# Mutating a nanobody against a Flavobacterium PARP catalytic domain-containing protein

The surface this nanobody covers is made mostly of loops, with some helix, and it mixes polar and charged side chains with a few leucines and a valine. It belongs to a PARP catalytic domain-containing protein from Flavobacterium.

Target sequence, possibly a single domain: MIKRYHGTSTNSANSIVGPPANINLTLGGGELGVGFYVGQSVSLCAGRAKSKYGTNTCLIEFKISPSNYYSLRILRIHNRDYVRRLWIRLNRTSNRNTYLFNYDIVRAPYAVIYYSLQEKFESLNAKNILETSRIRII

Starting nanobody: QVQLVESGGGLVQAGGSLRLSCAASGSISSIFYMGWYRQAPGKERELVAAIIFSDGKTYYADSVKGRFTISRDNAKNTVYLQMNSLKPEDTAVYYCAAKDIKSYKNYWGQGTQVTVSS

In silico complex, binder last:
Amino acid sequence: MIKRYHGTSTNSANSIVGPPANINLTLGGGELGVGFYVGQSVSLCAGRAKSKYGTNTCLIEFKISPSNYYSLRILRIHNRDYVRRLWIRLNRTSNRNTYLFNYDIVRAPYAVIYYSLQEKFESLNAKNILETSRIRII
Amino acid sequence: QVQLVESGGGLVQAGGSLRLSCAASGSISSIFYMGWYRQAPGKERELVAAIIFSDGKTYYADSVKGRFTISRDNAKNTVYLQMNSLKPEDTAVYYCAAKDIKSYKNYWGQGTQVTVSS
Repeated sequence: MIKRYHGTSTNSANSIVGPPANINLTLGGGELGVGFYVGQSVSLCAGRAKSKYGTNTCLIEFKISPSNYYSLRILRIHNRDYVRRLWIRLNRTSNRNTYLFNYDIVRAPYAVIYYSLQEKFESLNAKNILETSRIRII
Repeated sequence: QVQLVESGGGLVQAGGSLRLSCAASGSISSIFYMGWYRQAPGKERELVAAIIFSDGKTYYADSVKGRFTISRDNAKNTVYLQMNSLKPEDTAVYYCAAKDIKSYKNYWGQGTQVTVSS
């Protein structure tokens, strides 16, 4: 199983987990534009959630079957400077909340955190696969 | 396919108002958002305003916040941009845009000129 994590407020976590599970693709504002963001590091996702929401935070774990995950079209960005330059351009053109790469998943480094990756799920297919994965609050 | 037809552009004095309309037709059931972009000569095309179809959430460029309002007619497939307190800096070609989340296609109107004289 492939594991991915999303840190958020307690109220948002309950809405996401369901039942039924509900992933909201319209929550923009990330470095890669509009979509639902997950990470590979438990500690990083938990820390970023606490920084954003304070003490009323939860970490959601998604366990995704490899066959489902690799059925999705994944864009892999390896260059952190590309992510940083994209972020500058999205702010300059006001596209932070509307930008889509036209993939299912965009995997990239964080602009400022060198050793971890983020993934943005941005399509209906990607949403469905997350919603049908094994989801728990941890 | 989605077709977008803009109307409402023109010449207006600074401080004036215009209302742009964009009527969408065709297969619109999977539209993620509609909105307006603008492009002045020699500049990048930038987002002006967008409305998300699923929840009605709106987004604006910082330069137009408080002056422009995007809205959607629930009975029609039409999106409006009310442009108040217009400035010469708002002079551009305004393009209606729609993003289809199922097909990944971007649809664009032909553009309508907005000219704000001082």

Numbering runs sequentially along each chain, not by an antibody scheme. All structures and binding changes here are computed predictions, not observations.

At the start, the binder's first two binding loops, CDR1 and CDR2, lie around target T26 and T98, while CDR3 reaches target N102 and L124. The framework meets target R92 through N95.

## A50I and Y59L

Problem: In CDR2, A50 grazes target T98, while Y59 rests on target N97 and hydrogen-bonds to the backbone of target T26. What do A50I and Y59L do?

Solution: Predicted binding is greatly reduced, and the binder cannot be placed reliably. Crowding by isoleucine or loss of the tyrosine hydroxyl could contribute, but the pair does not separate them.

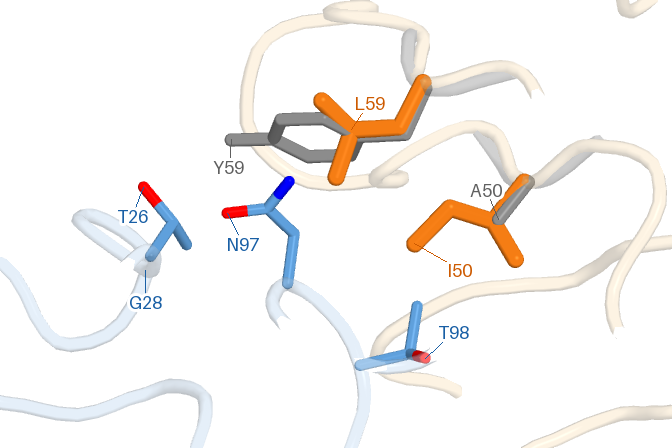
Y59L and A50I laid onto the earlier pose near target T26, N97 and T98, with old side chains gray, new ones orange and target residues blue. Each close-up shows one of several predicted models, with close polar atoms joined by dashes; the description keeps to bonds found in a majority of the models.

## D55G and K57R

Problem: Binder D55 hydrogen-bonds to target T26, and its CDR2 neighbor K57 brushes target T26 and L27. How does a D55G, K57R mutant fare?

Solution: The modelled interaction gets stronger, making this the best design so far. G55 has no steady contact and R57 only brushes the same residues, so the contacts do not explain the gain.

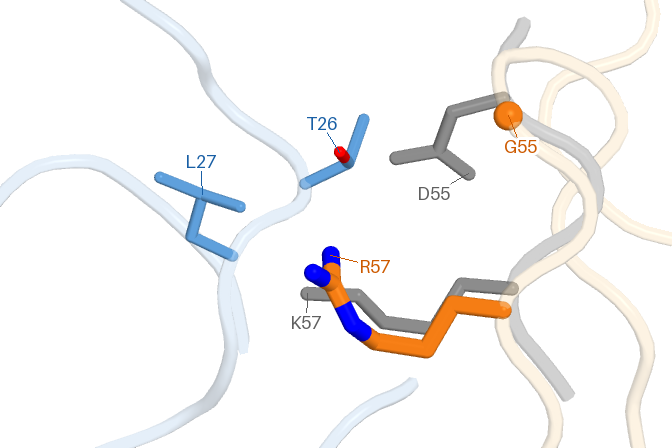
K57R and D55G beside target T26 and L27.

## I101K

Problem: I101 in CDR3 lies against target L124. What follows from I101K?

Solution: It is predicted to be very damaging, leaving no dependable pose. A charged, flexible lysine is probably a poor partner for a nonpolar leucine.

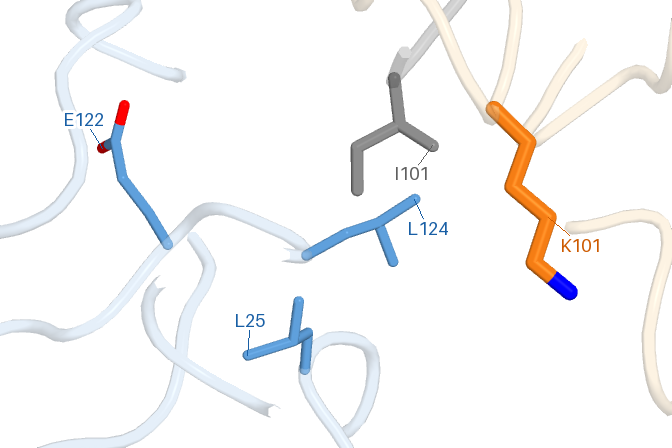
I101K laid onto the earlier pose near target L25, E122 and L124.

## F32W

Problem: F32 in CDR1 nestles against target T26, V34 and L100. What does the larger ring of F32W do?

Solution: This mutant is a far poorer predicted binder, with no clear placement. Tryptophan is still aromatic, so its bulk or shape is the likely difficulty.

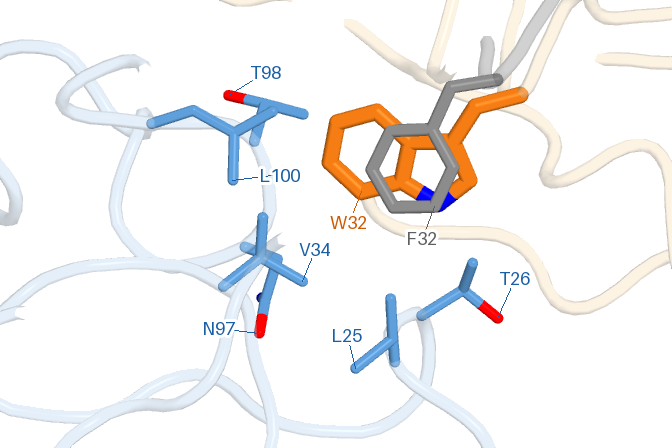
F32W among target L25, T26, V34 and L100.

## Y33R

Problem: Y33 in CDR1 leans on target T98. What happens when Y33R trades the ring for a charged chain?

Solution: The modelled interaction gets much weaker, and the pose becomes uncertain. Arginine probably cannot reproduce the fit of a rigid ring against the threonine.

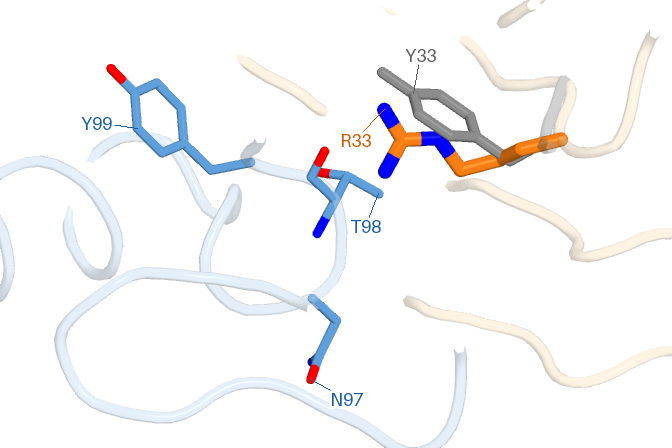
Y33R laid onto the earlier pose by target N97, T98 and Y99.

## Y33F and Y104L

Problem: Binder Y33 touches target T98, and Y104 in CDR3 touches target N102. Y33F removes a hydroxyl and Y104L an aromatic ring. What results?

Solution: Together they are predicted to be very harmful, and no reliable pose emerges. The hydroxyl, the ring or both may matter.

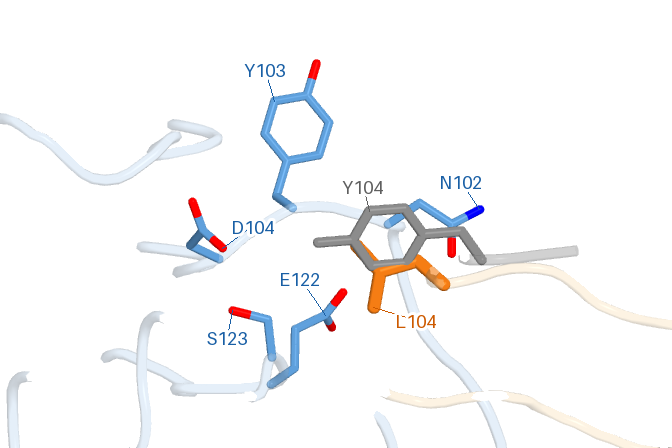
Y104L near target N102, Y103 and D104.

## Y59L and K102F

Problem: Binder Y59 rests on target N97, and K102 in CDR3 on target L124. How do Y59L and K102F fare together?

Solution: Predicted binding is sharply reduced, with no trustworthy contacts to inspect. Phenylalanine might seem to suit a leucine, but its ring may fit worse than lysine's flexible chain; neither mutation is isolated here.

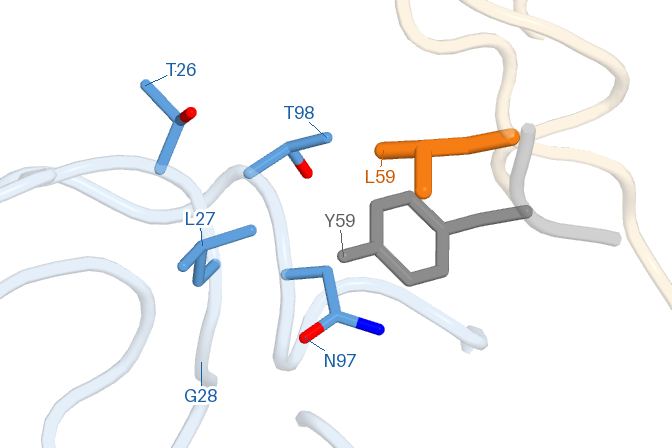
Y59L near target T26, N97 and T98.

## F32Y and Y33M

Problem: Binder F32 meets target T26, V34 and L100, while binder Y33 meets target T98. What comes of F32Y with Y33M?

Solution: The result is a much poorer predicted binder without a settled pose. The added hydroxyl may be awkward in a largely nonpolar spot, or methionine may be a poor substitute for a ring.

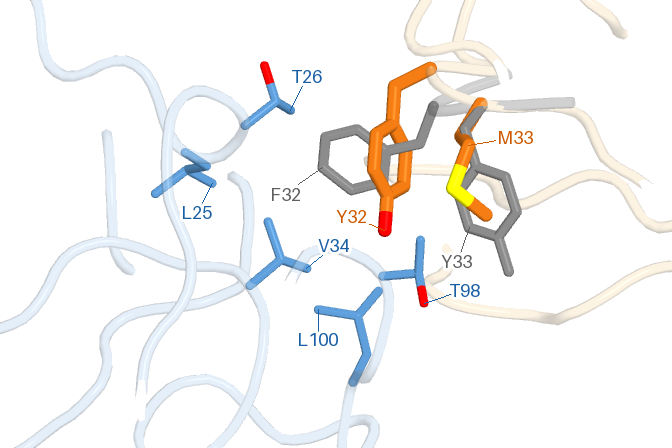
F32Y and Y33M with target T26, V34, T98 and L100.

## R57P and I101D

Problem: Binder R57 skims target T26 and L27, and binder I101 contacts target L124. What is the effect of R57P with I101D?

Solution: The pair is predicted to be severely damaging, and placement is unreliable. Aspartate would put a negative charge by the leucine and near target E122, while proline could distort CDR2.

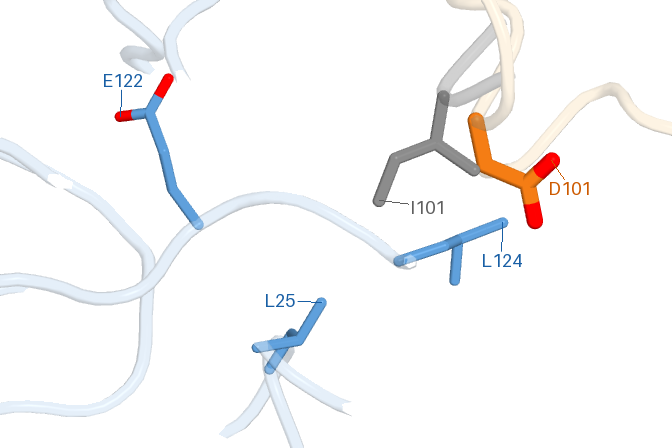
I101D laid onto the earlier pose near target L25, E122 and L124.

## S54T and I101V

Problem: S54 in CDR2 grazes target T26, and binder I101 sits on target L124. S54T adds a carbon and I101V removes one. What changes?

Solution: The modelled interaction gets far weaker, with no convincing pose. Valine may be too short to reach the leucine well, although threonine's branch could also disturb CDR2.

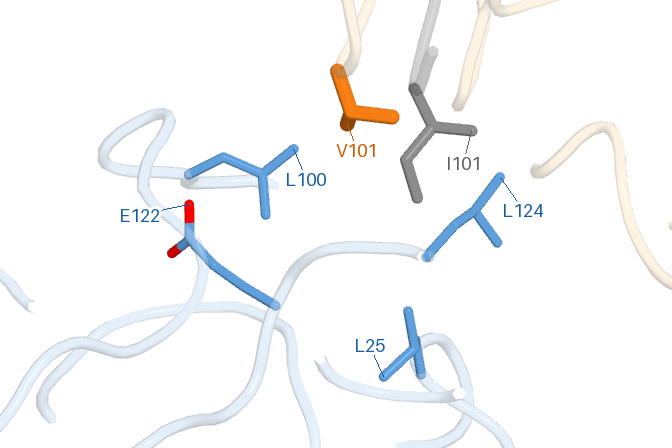
I101V among target L25, L100 and L124.

## Y59L and N106D

Problem: Binder Y59 lies on target N97, while N106 in CDR3 has no steady partner. What do Y59L and N106D bring?

Solution: Predicted binding is improved, and both mutations are carried forward. L59 still touches target N97, and D106 hydrogen-bonds to target N102, while binder K99 lets go of target N102 and L100. Binder F32 gains target L25, and binder Y33 and R57 hydrogen-bond to the target backbone at T98 and T26, respectively.

Aspartate is a good acceptor for an asparagine amide, which may explain the gain. Y59L also appeared in two much poorer mutants, so its companions seem to matter, but N106D is never tested alone.

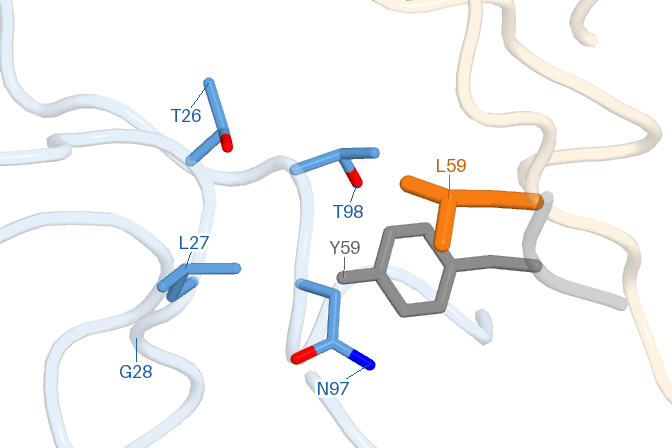
Y59L beside target T26, N97 and T98.

## Y33R and L59Y

Problem: Binder Y33 now both touches target T98 and bonds to its backbone, and binder L59 rests on target N97. What about Y33R with the reversal L59Y?

Solution: Predicted binding is greatly reduced, and the pose is unresolved. Y33R was very damaging by itself earlier, so it may be enough to account for this.

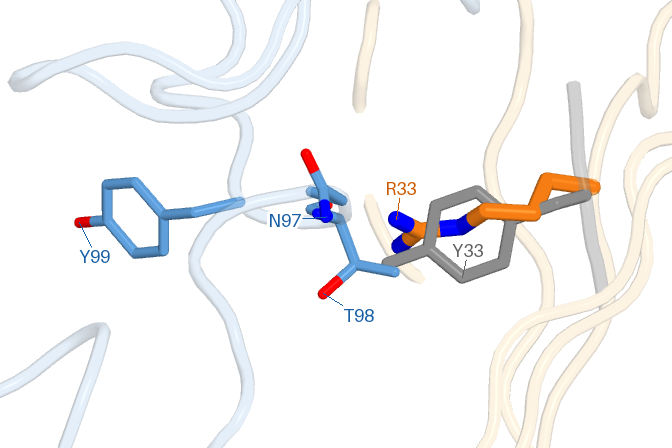
Y33R laid onto the earlier pose near target N97, T98 and Y99.

## Y104W

Problem: Binder Y104 now lies against target R73, N102, Y103 and D104, hydrogen-bonding to target D104 and N125. How does Y104W fare?

Solution: It is predicted to be very harmful. W104 touches target N102, Y103 and S123 but loses the hydrogen bonds, suggesting that tyrosine's hydroxyl suits this polar patch. Binder Y33 also loses its backbone bond, and new bonds from binder R57 and K99 apparently do not compensate.

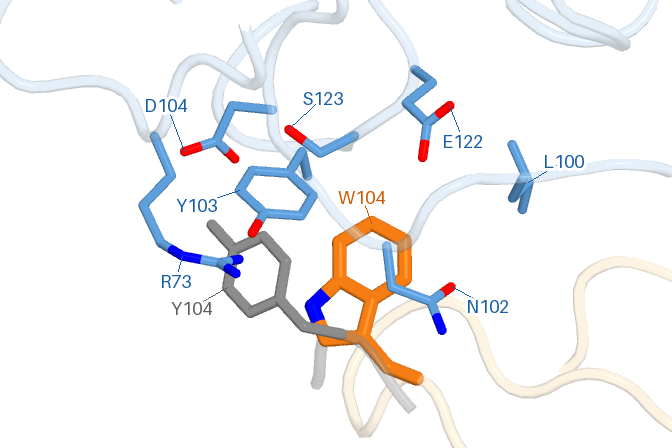
Y104W among target R73, N102, Y103, D104 and S123.

## I101M and D106L

Problem: Binder I101 touches target S123 and L124, with a backbone-to-backbone hydrogen bond to the latter. Binder D106 bonds to target N102. What do I101M and D106L do?

Solution: The modelled interaction gets weaker. M101 keeps only its packing against target L124, and L106 has no steady contact, while binder K99 returns to target L100 and N102. Leucine's side chain cannot hydrogen-bond and methionine may seat the loop differently, so either could contribute.

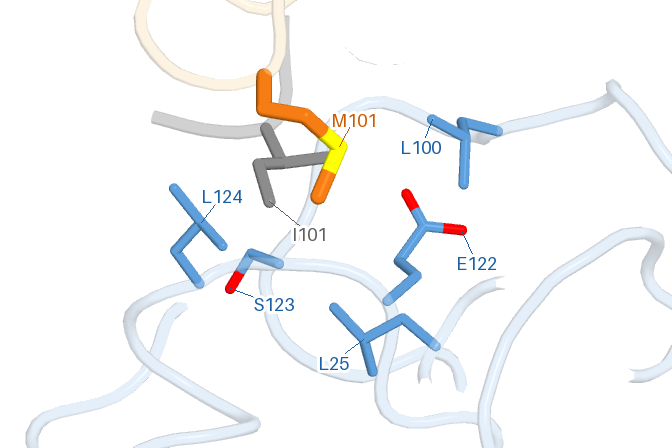
I101M near target S123 and L124.

## Y33R and D100L

Problem: Binder Y33 holds target T98 by packing and a hydrogen bond, while D100 in CDR3 scarcely reaches target N102. What follows from Y33R with D100L?

Solution: This is a poorer predicted binder, and it adopts a different pose. R33 hydrogen-bonds to target N14 and the backbone of target G18, and binder L100 has no steady contact. Losing the tyrosine plausibly removes an anchor for the original pose.

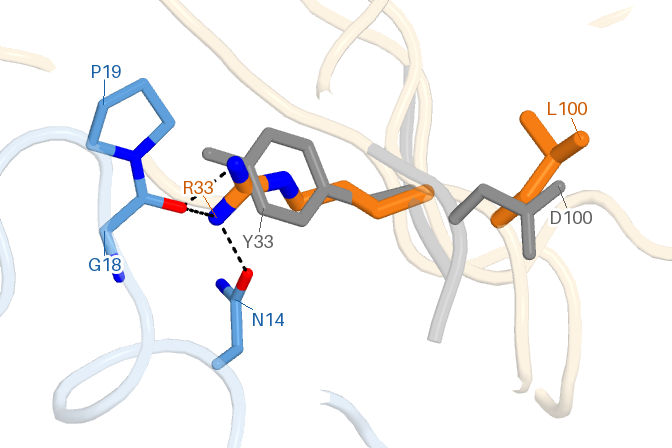
Y33R and D100L with the old binder laid onto the new pose, near target N14, G18 and P19.

## Y33Q and Y104H

Problem: Binder Y33 engages target T98, and binder Y104 the patch around target D104. Y33Q and Y104H substitute other hydrogen-bonding side chains. What is the result?

Solution: The pair is predicted to be highly damaging, with no secure placement. Polarity alone seems insufficient at one or both positions, where tyrosine's size and reach may count.

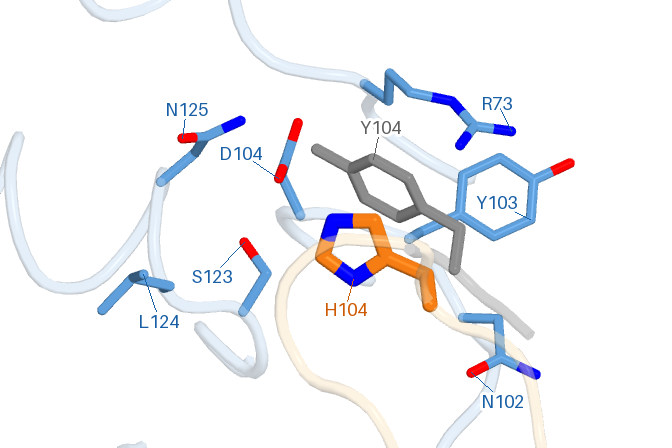
Y104H laid onto the earlier pose near target R73, N102, D104 and N125.

## S30G

Problem: S30 in CDR1 makes no steady contact with the target. What does removing its side chain with S30G do?

Solution: The mutation is predicted to be advantageous and is kept. G30 has no steady contact either, but binder K102 gains target L124 and binder Y104 gains target S123, while binder F32 loses target L100. Glycine may let the loop settle differently, though the contacts give no direct explanation.

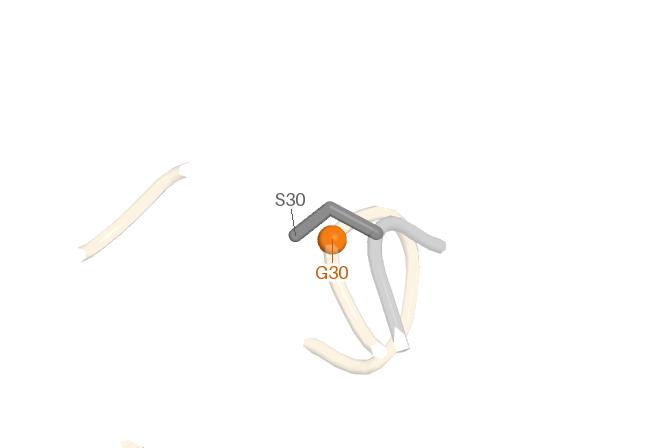
S30G, with no target residue close enough to draw.

## What this target wants from a binder

The best design overall carries S30G, D55G, K57R, Y59L and N106D. It is a far better predicted binder than the start, with a confidently modelled interface.

Final nanobody: QVQLVESGGGLVQAGGSLRLSCAASGSISGIFYMGWYRQAPGKERELVAAIIFSGGRTLYADSVKGRFTISRDNAKNTVYLQMNSLKPEDTAVYYCAAKDIKSYKDYWGQGTQVTVSS

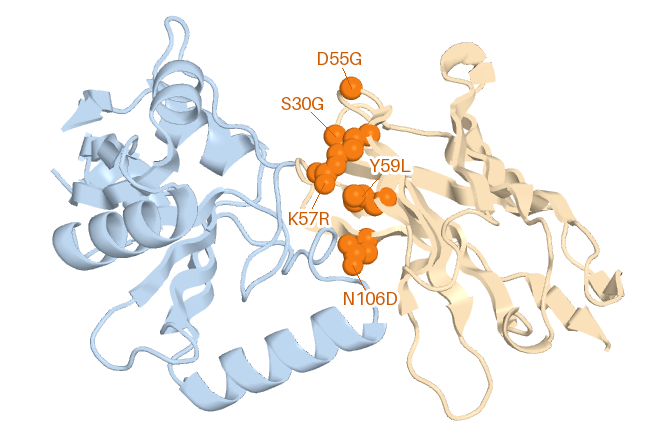
The final complex, with the target pale blue, the binder pale orange and side chains that differ from the start as orange spheres.

The predictions favor keeping binder F32 against target L25, T26 and V34, and the nonpolar binder I101 against target S123 and L124. They also favor tyrosines that both pack and hydrogen-bond: binder Y33 at target T98, and binder Y104 around target D104. Each of these positions has a single mutation that greatly reduces predicted binding.

Around that core, the favored binder has D106 bonding to target N102, R57 bonding to the backbone of target T26, L59 on target N97, and glycines at 30 and 55. Of these, only G30 is shown to help on its own in the predictions. Framework Y37, E44, E46 and L47 hold target R92 through N95, including a salt bridge from binder E44 to target R92, but are never varied.

The predictions argue against tryptophan at binder positions 32 and 104, arginine at 33, and charge at 101. Even conservative mutations in this core fare badly in the pairs tried, while the predicted gains all come from positions around it.